# A helical minibinder against a Marinitoga DUF402 protein

The target is a DUF402 domain-containing protein from Marinitoga. The site is a largely helical surface beside a short strand, with hydrophobic side chains lying among charged and polar ones. The binder has 69 residues and meets this surface with two helices.

Target sequence: MKMKDYIFYLNEKKETLVSPTRKVEVNIDEIMEFDNYYGIERKWITLDNHNSIEKIKRLVIPEKLIMLTTFKTAFNSPLKDYLIYIDFGKYSSKNNSIEFIDLELDIIIKRDLKFVIDDMDELILEYRRKNIQQSDFFNVLEYSTFLINHFEQLGVLNTLKQNLSDESIEWLLNI

Starting binder sequence: GRDRDDDDDEEFFKLFRALYQLANFFLRNSSYDDGDRRSRKNGKQARALYRLIDTFEKQYDERRRRRRR

Predicted starting complex, target first:
């Protein structure tokens, strides 16, 4: 089951995951503050864990269109080769919360530093269904194109470090 | 006005460039004979992009015809 909405209550150290069928609240164990964005670290929630995930780190980046996730997994996990999972979406910030609405498109960076792009067809389908505002759709297309071009020119880690910071990416990968 | 028409053309060109770049990415990472799941997923994504490009090209051609009447 894919979560559609993530709400971060950083002062309370809580994250709420909302899907079409459920709403789950989980505790955040650690919060890092970077320039205009945040890192969180937490244990895996008790949702269906077919992927054998023990814990995650996440960069929450209100000024961008992406949320980055790394996983600590068991050695036999189907996610063992995932280095960084990138969700595309739209942030909304309020006084006490940061909300991220997933807009379908994902990039998966593998441990061999190759990458793949998933669910572009789902993004397009939701746009055609009028479930995604035109400006949000165009912004995701533009930013994903920018990232993909730079991934191919500079490599995935250099691109992420240039667009965010060495410090935050090194923290994210130290899981 | 004519400035609005020029701005509309520039917006379509930017959109087409992004869509073609993405479609080309998925095409060079797909194969009809490969048979693996990743290659098929990339092919499906490329086809969705080409259908969208066709839709926007028709919209652009219709807007151009209306401006010339």
């Amino acid at each position: 089951m894919k979560m559609k909405d993530y709400i971060f209550y950083l002062n309370e150290k809580k994250e709420t995951l909302v899907s079409p069928t459920r709403k789950v609240e989980v505790n955040i164990d650690e919060i890092m503050e970077f320039d205009n964005y945040y890192g969180i670290e937490r244990k895996w929630i008790t949702l269906d864990n077919h992927n054998s995930i023990e814990k995650i780190k996440r960069l929450v980046i209100p000024e961008k269109l992406i949320m980055l996730t790394t996983f600590k997994t068991a050695f036999n996990s189907p996610l063992k080769d995932y280095l960084i999972y990138i969700d595309f979406g739209k942030y909304s910030s309020k006084n006490n919360s940061i909300e991220f609405i997933d807009l379908e498109l994902d990039i998966i960076i593998k441990r061999d530093l190759k990458f793949v792009i998933d669910d572009m067809d789902e993004l397009i389908l939701e746009y055609r269904r009028k479930n995604i505002q035109q400006s949000d759709f165009f912004n995701v297309l533009e930013y994903s194109t920018f990232l993909i071009n730079h991934f191919e020119q500079l490599g995935v880690l250099n691109t992420l470090k240039q667009n965010l910071s060495d410090e935050s990416i090194e923290w994210l990968l130290n899981i | 006005g004519r400035d609005r028409d020029d701005d509309d053309d520039e917006e379509f060109f930017k959109l087409f460039r992004a869509l073609y770049q993405l479609a080309n990415f998925f095409l060079r990472n797909s194969s009809y004979d490969d048979g693996d799941r990743r290659s098929r997923k990339n092919g499906k994504q490329a086809r969705a992009l080409y259908r969208l490009i066709d839709t926007f090209e028709k919209q652009y051609d219709e807007r151009r015809r209306r401006r010339r009447r």

In the starting complex, binder helix 1 lies along target F138, L141, T145 and N149. Helix 2 runs from the target strand at V116 and I117, past M120 and I124, to R128. Throughout, residues numbered above 100 are the target's, and the rest are the binder's.

Every structure and binding outcome here is a computational prediction, not a measurement. Each variant is made from the best design so far, called the reference, and compared with it.

## Helix 1 against L141, T145 and N149

With A18L+L22T+N24A in place, predicted binding falls sharply. A18 only grazes T145, whereas L18 rests against L141, E142 and T145. T22 gives up leucine's contact with M120 for a hydrogen bond to T145, and position 24 has no lasting target contact in either form. Losing nonpolar cover over M120 may be costly, but this variant cannot separate the mutations.

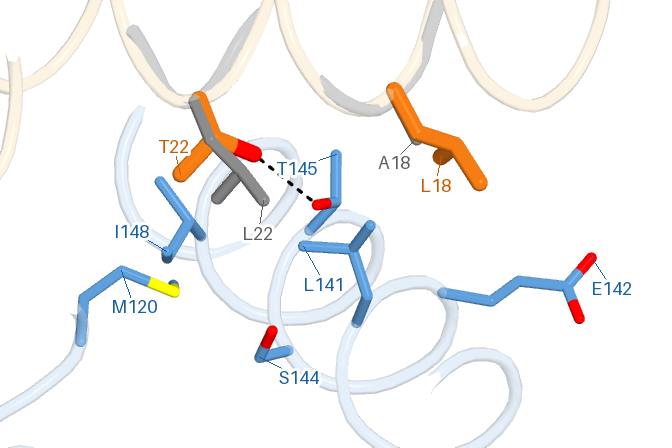
L22T and A18L near target M120, L141, E142 and T145, with old side chains in gray, new ones in orange and target residues in blue. In every panel, a dashed line is a polar contact in that particular model; the discussion ignores those that don't recur across predictions.

Applied to the reference, Q21D is predicted to disfavor binding. Glutamine lies against T145 and hydrogen-bonds to N149; aspartate keeps only the T145 contact. The shorter, charged side chain probably cannot reach N149, and a new contact between binder F56 and F138 does not compensate.

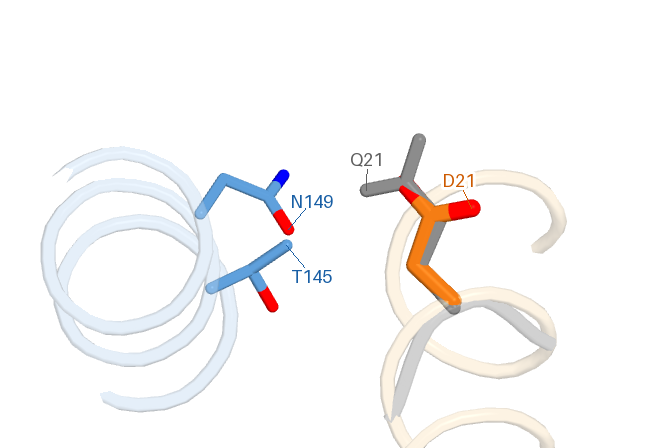
Q21D beside target T145 and N149.

The computed annotation for L19Q is affinity-reducing. Both side chains touch L141, and binder L52 gains a contact with Y127. The likely cost is chemical: a polar amide is harder to strip of water than leucine, and the side chain of L141 offers no hydrogen bond in return.

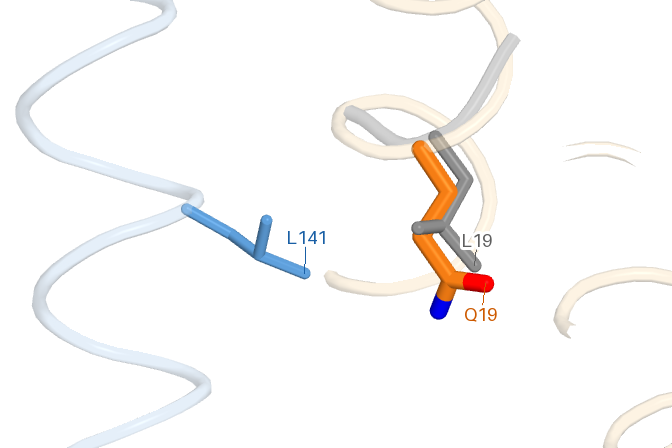
L19Q beside target L141.

## Helix 2 at I124 and beyond

L49W reads as a probable large loss in affinity. Leucine sits against M120 and I124, while the tryptophan variant cannot be placed reliably on the target. The indole may be too bulky for this space, although there are no dependable new contacts to confirm that.

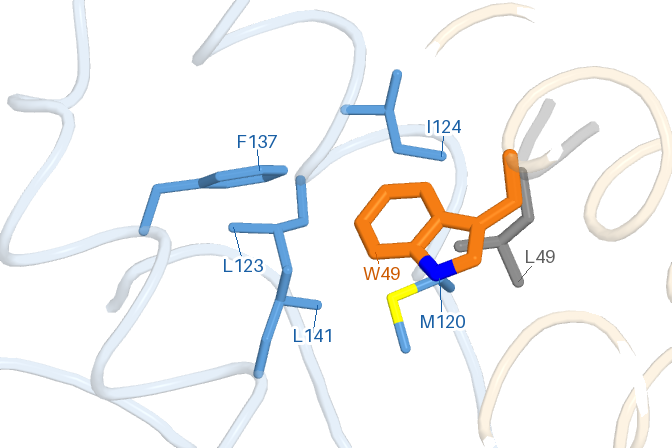
L49W with target M120, L123, I124, F137 and L141.

With the reference as the baseline, D61A keeps predicted affinity about level. Neither residue engages the target steadily, and the loss of packing between binder Q45 and D118 has little apparent consequence. The starting design remains the reference.

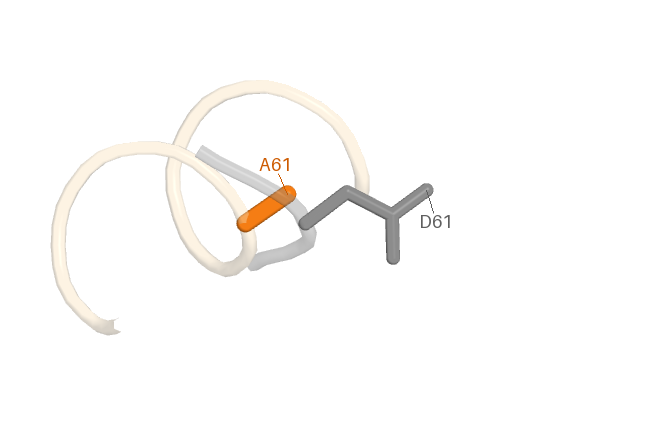
D61A, with no target residue close enough to be drawn.

## The surface around E142

Adding A18L alone should make binding tighter. Where alanine hardly reaches T145, leucine spans F138, E142 and T145. It plausibly buries both the aromatic ring and the carbon portions of the polar side chains, which can also serve as packing surfaces. The earlier loss with A18L+L22T+N24A therefore points to the other mutations or to their combination. A18L is carried forward into the reference.

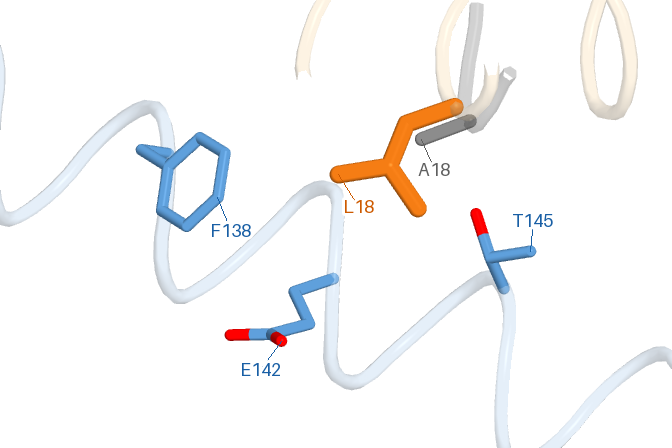
A18L with target F138, E142 and T145.

## Helix 2 from the strand to R128

With Q45N in place, modelled binding falls steeply. Q45 hydrogen-bonds to the backbone of I117, D119 and M120 and lies against D118 and M120. Asparagine, one methylene shorter, still touches M120 but bonds to the backbone of M120 and D121. Binder R38 also loses its bonds to I117 and D118, and K44 its packing against D121, though K41 now meets D118. The amide's reach appears to organize this whole polar region.

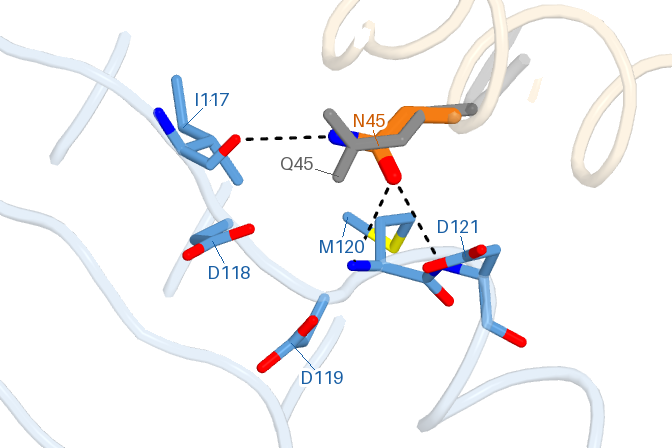
Q45N with the target segment from I117 to D121.

Applied to the reference, R38Q+T55L+F56W strongly disfavors predicted binding. Q38 still touches V116 but lacks arginine's hydrogen bond to the I117 backbone and its salt bridge with D118. L55 cannot make threonine's hydrogen bond to R128. Elsewhere, the backbone hydrogen bond between R51 and R128 disappears, as does packing of K44 against D121. W56 keeps Y127 and adds Q134, and K14 meets F138, but the added packing seems a poor exchange for polar links at both ends of the helix.

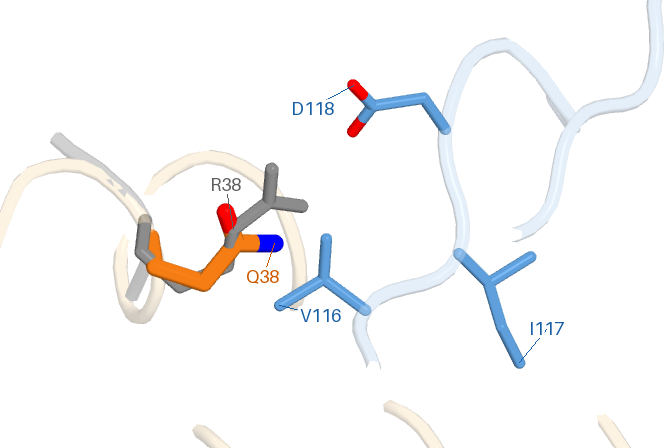
R38Q with target V116, I117 and D118.

K41R+L49M+R51Q is annotated in the prediction as strongly affinity-reducing. M49 retains M120 and I124, and Q51 retains the backbone hydrogen bond with R128. R41 forms a salt bridge with D118, which lysine only brushes, while R38 loses its bonds to D118 and I117 and ends up near the like-charged target K110. Competition between the arginines is one possible explanation, although no mutation is isolated. A new salt bridge from K14 to E142 does not rescue the variant.

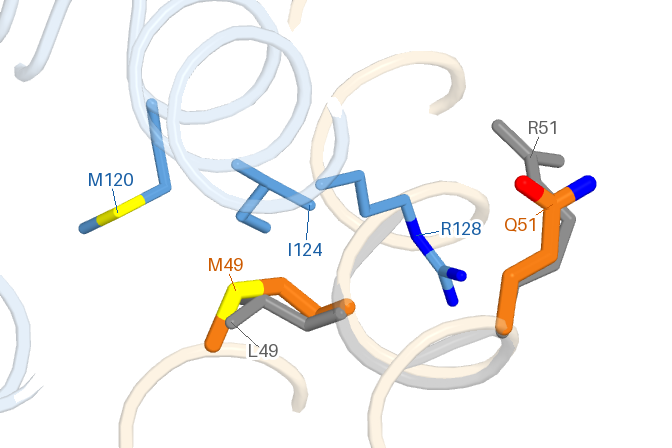
L49M and R51Q with target M120, I124 and R128.

## Helix 1 near I148 and E152

Q21K+L22Y+F25E probably brings a large loss in affinity. In the reference, Q21 bonds to N149, L22 touches M120, L141 and T145, and F25 lies among F115, I117, I148 and E152. The variant has no trustworthy docking arrangement, so its contacts are unknown. A carboxylate would plausibly be ill suited to the mostly nonpolar surroundings of F25, especially beside E152, and tyrosine may crowd position 22.

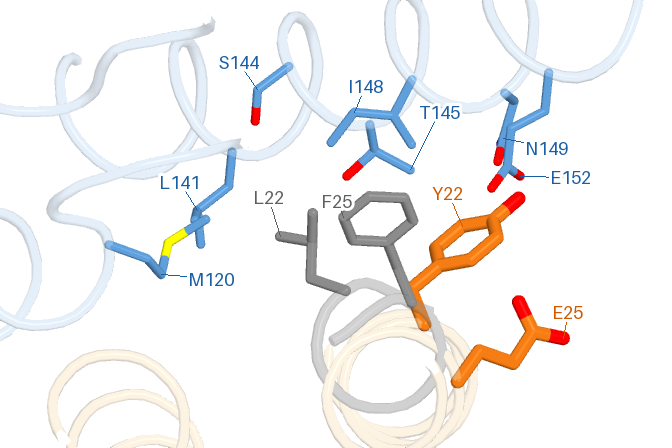
L22Y and F25E, with the variant laid onto the earlier design's pose, near target M120, L141, T145, I148 and E152.

## The rim at Q134 and the strand at V116

Relative to the reference, E11Y+R51D+F56L raises predicted affinity. E11 has no stable partner on the target, whereas Y11 lies against Q134 and F138 and hydrogen-bonds to Q134. D51 preserves the backbone hydrogen bond with R128 despite the charge reversal, and L56 gives up phenylalanine's contact with Y127. In addition, K14 meets F138 and L52 meets R128. The tyrosine offers an attractive explanation, but the gain belongs to the set, and all three mutations join A18L in the reference.

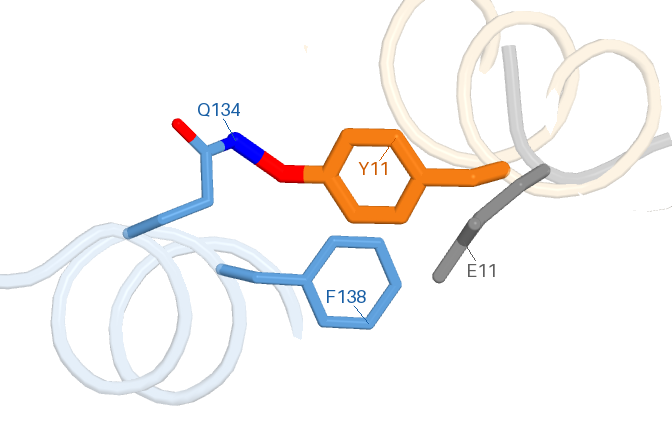
E11Y with target Q134 and F138.

Adding Y11F+R38F+N42L should make binding weaker. F11 keeps the ring contacts with Q134 and F138 but has no hydroxyl to bond to Q134. F38 merely skims V116, abandoning arginine's bonds to I117 and D118, and L42 loses asparagine's marginal contact with I117. Each mutation removes a polar group, and the missing bonds together probably account for the decline.

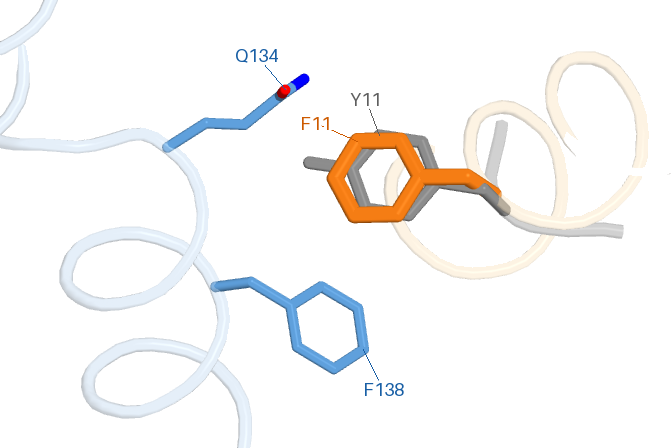
Y11F with target Q134 and F138.

## The M120 patch and its surroundings

With L22N+L49V+T55D in place, predicted binding stays about level. N22 exchanges leucine's packing against M120 and L141 for a hydrogen bond to T145. The smaller V49 keeps I124 but no longer reaches M120, and D55 turns a hydrogen bond with R128 into a salt bridge. Polar gains may offset the lost packing, though the contacts do not establish this. The reference is unchanged.

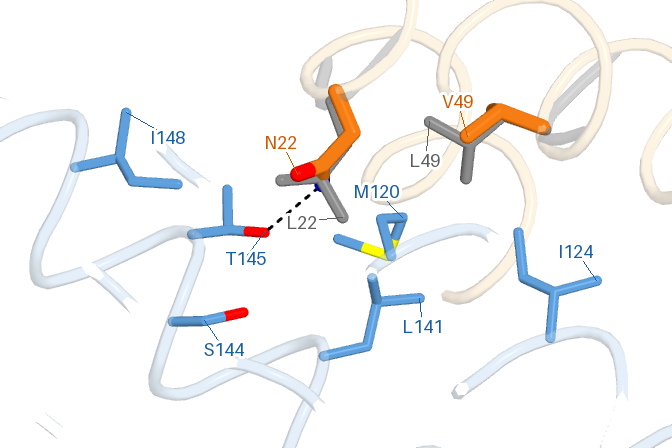
L22N and L49V with target M120, I124, L141 and T145.

Applied to the reference, K14E is computed to be roughly binding-neutral. Lysine and glutamate both lean on F138. Tolerance of the charge reversal suggests that this contact relies on the methylene groups common to both. K14 is retained.

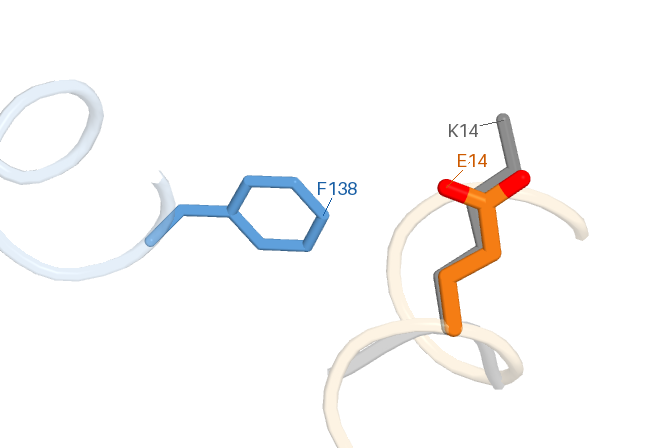
K14E beside target F138.

## The binder's loop and the helix faces

The predicted annotation for S31A is essentially affinity-neutral. Position 31 lies in the loop between the binder's helices, and neither serine nor alanine holds a contact with the target. The hydroxyl seems dispensable, but the mutation is not carried forward.

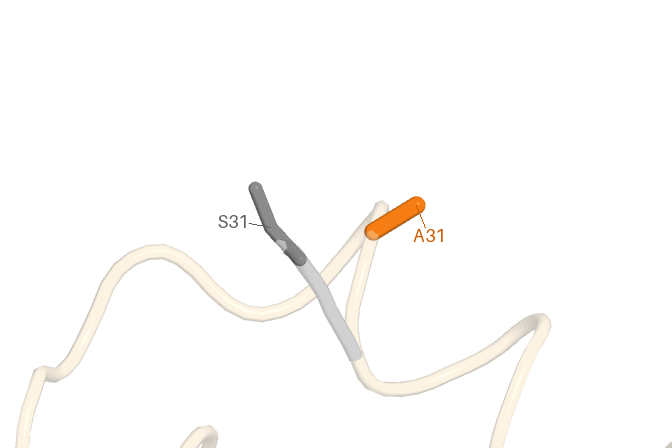
S31A, with no target residue near enough to appear.

L22N+S30A+I53L reads as a probable loss in affinity. N22 again bonds to T145 and this time keeps M120, but it loses L141. Loop position 30 and helix 2 position 53 make no sustained target contact before or after. Since L22N also occurs in a variant that holds level, either its cost depends on context or the other mutations act indirectly; the contacts do not decide between these.

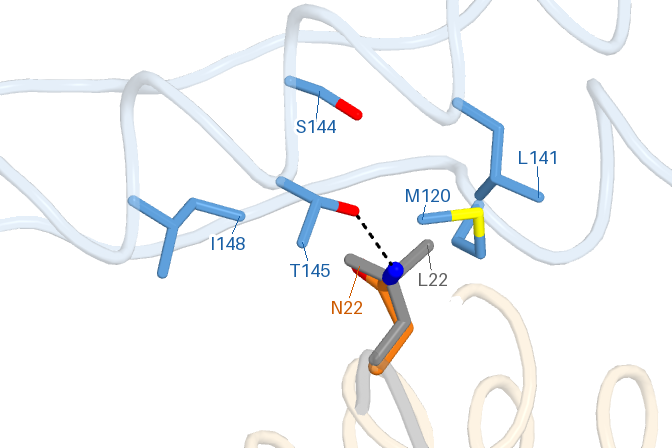
L22N with target M120, L141, S144, T145 and I148.

## The charged residues R128 and E142

With the reference as the baseline, T55D alone leaves predicted affinity about the same. A salt bridge to R128 replaces the hydrogen bond, while L52 loses its contact with R128 and L22 gains one with T145. An ion pair may barely repay the cost of taking its charges out of water, which would fit this result. T55 is retained.

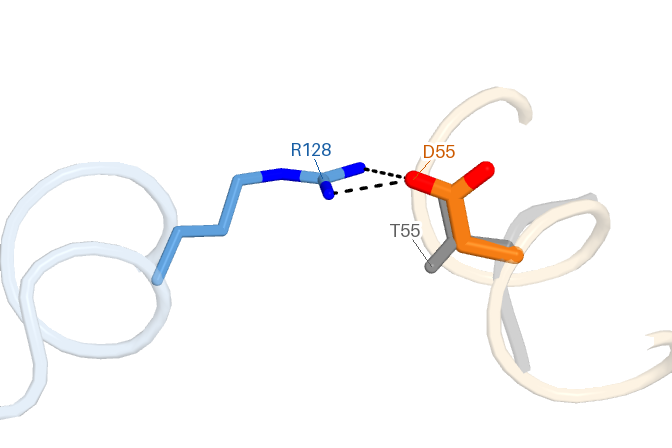
T55D beside target R128.

Adding L18E to the binder should make binding weaker. In the reference, L18 covers F138, L141, E142 and T145. Glutamate keeps E142 and T145 and hydrogen-bonds to the latter, but it loses the hydrophobic partners and brings its negative charge close to E142. Together with the result for alanine, this suggests that the position rewards nonpolar bulk.

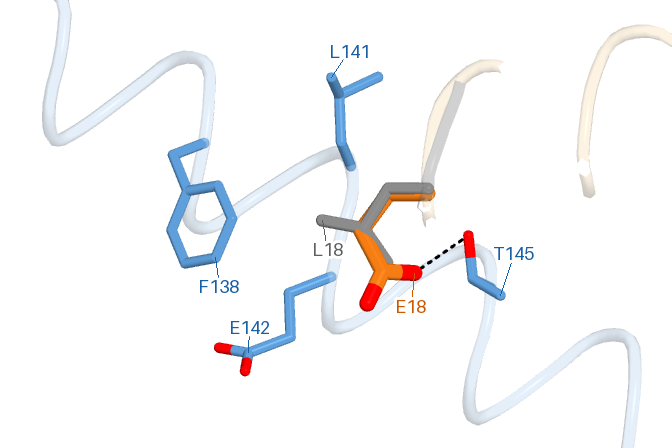
L18E with target F138, L141, E142 and T145.

## The interface as a whole

The best design overall is E11Y+A18L+R51D+F56L. It is predicted to bind far better than the starting design, and its interface is modelled with confidence.

Final binder sequence: GRDRDDDDDEYFFKLFRLLYQLANFFLRNSSYDDGDRRSRKNGKQARALYDLIDTLEKQYDERRRRRRR

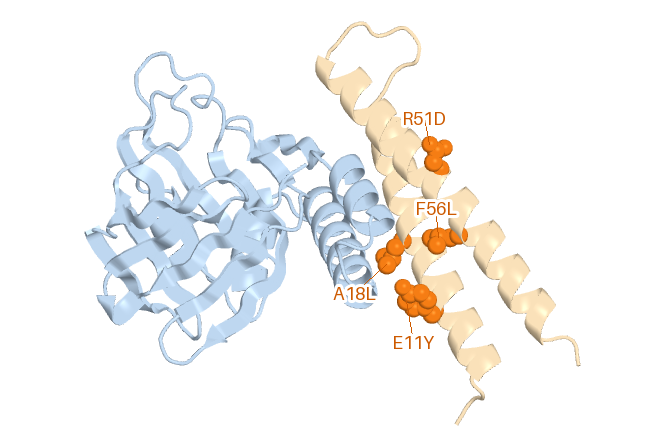
The whole final complex, with the target in pale blue, the binder in pale orange and side chains that differ from the start as orange spheres.

On helix 1, the predictions favor a hydrophobic face with polar edges. Leucines at 18 and 19 suit the surface around target F138, L141 and T145, and A18L is the only gain traced to a single mutation. L22, F25 and F26 continue this face toward M120 and I117, although none is tested alone. At the edges, glutamine at 21 reaches N149, and tyrosine at 11, part of a favorable set, offers Q134 both a ring and a hydroxyl.

On helix 2, the predictions favor polar groups with enough reach for the target backbone: glutamine at 45 and, judging from combined mutations, arginine at 38, which also pairs with D118. Leucines at 49 and 52 cover I124, and either threonine or aspartate at 55 serves R128. Positions 14, 31 and 61 tolerate the replacements tried.

The predictions disfavor shortening Q45, placing an acid at 18 or 21, making position 19 polar and putting tryptophan at 49. Every variant that breaks the bonds from R38 to I117 and D118 also fares worse. A new hydrogen bond or salt bridge does not by itself ensure better predicted binding, and must be weighed against the packing and polar links it displaces.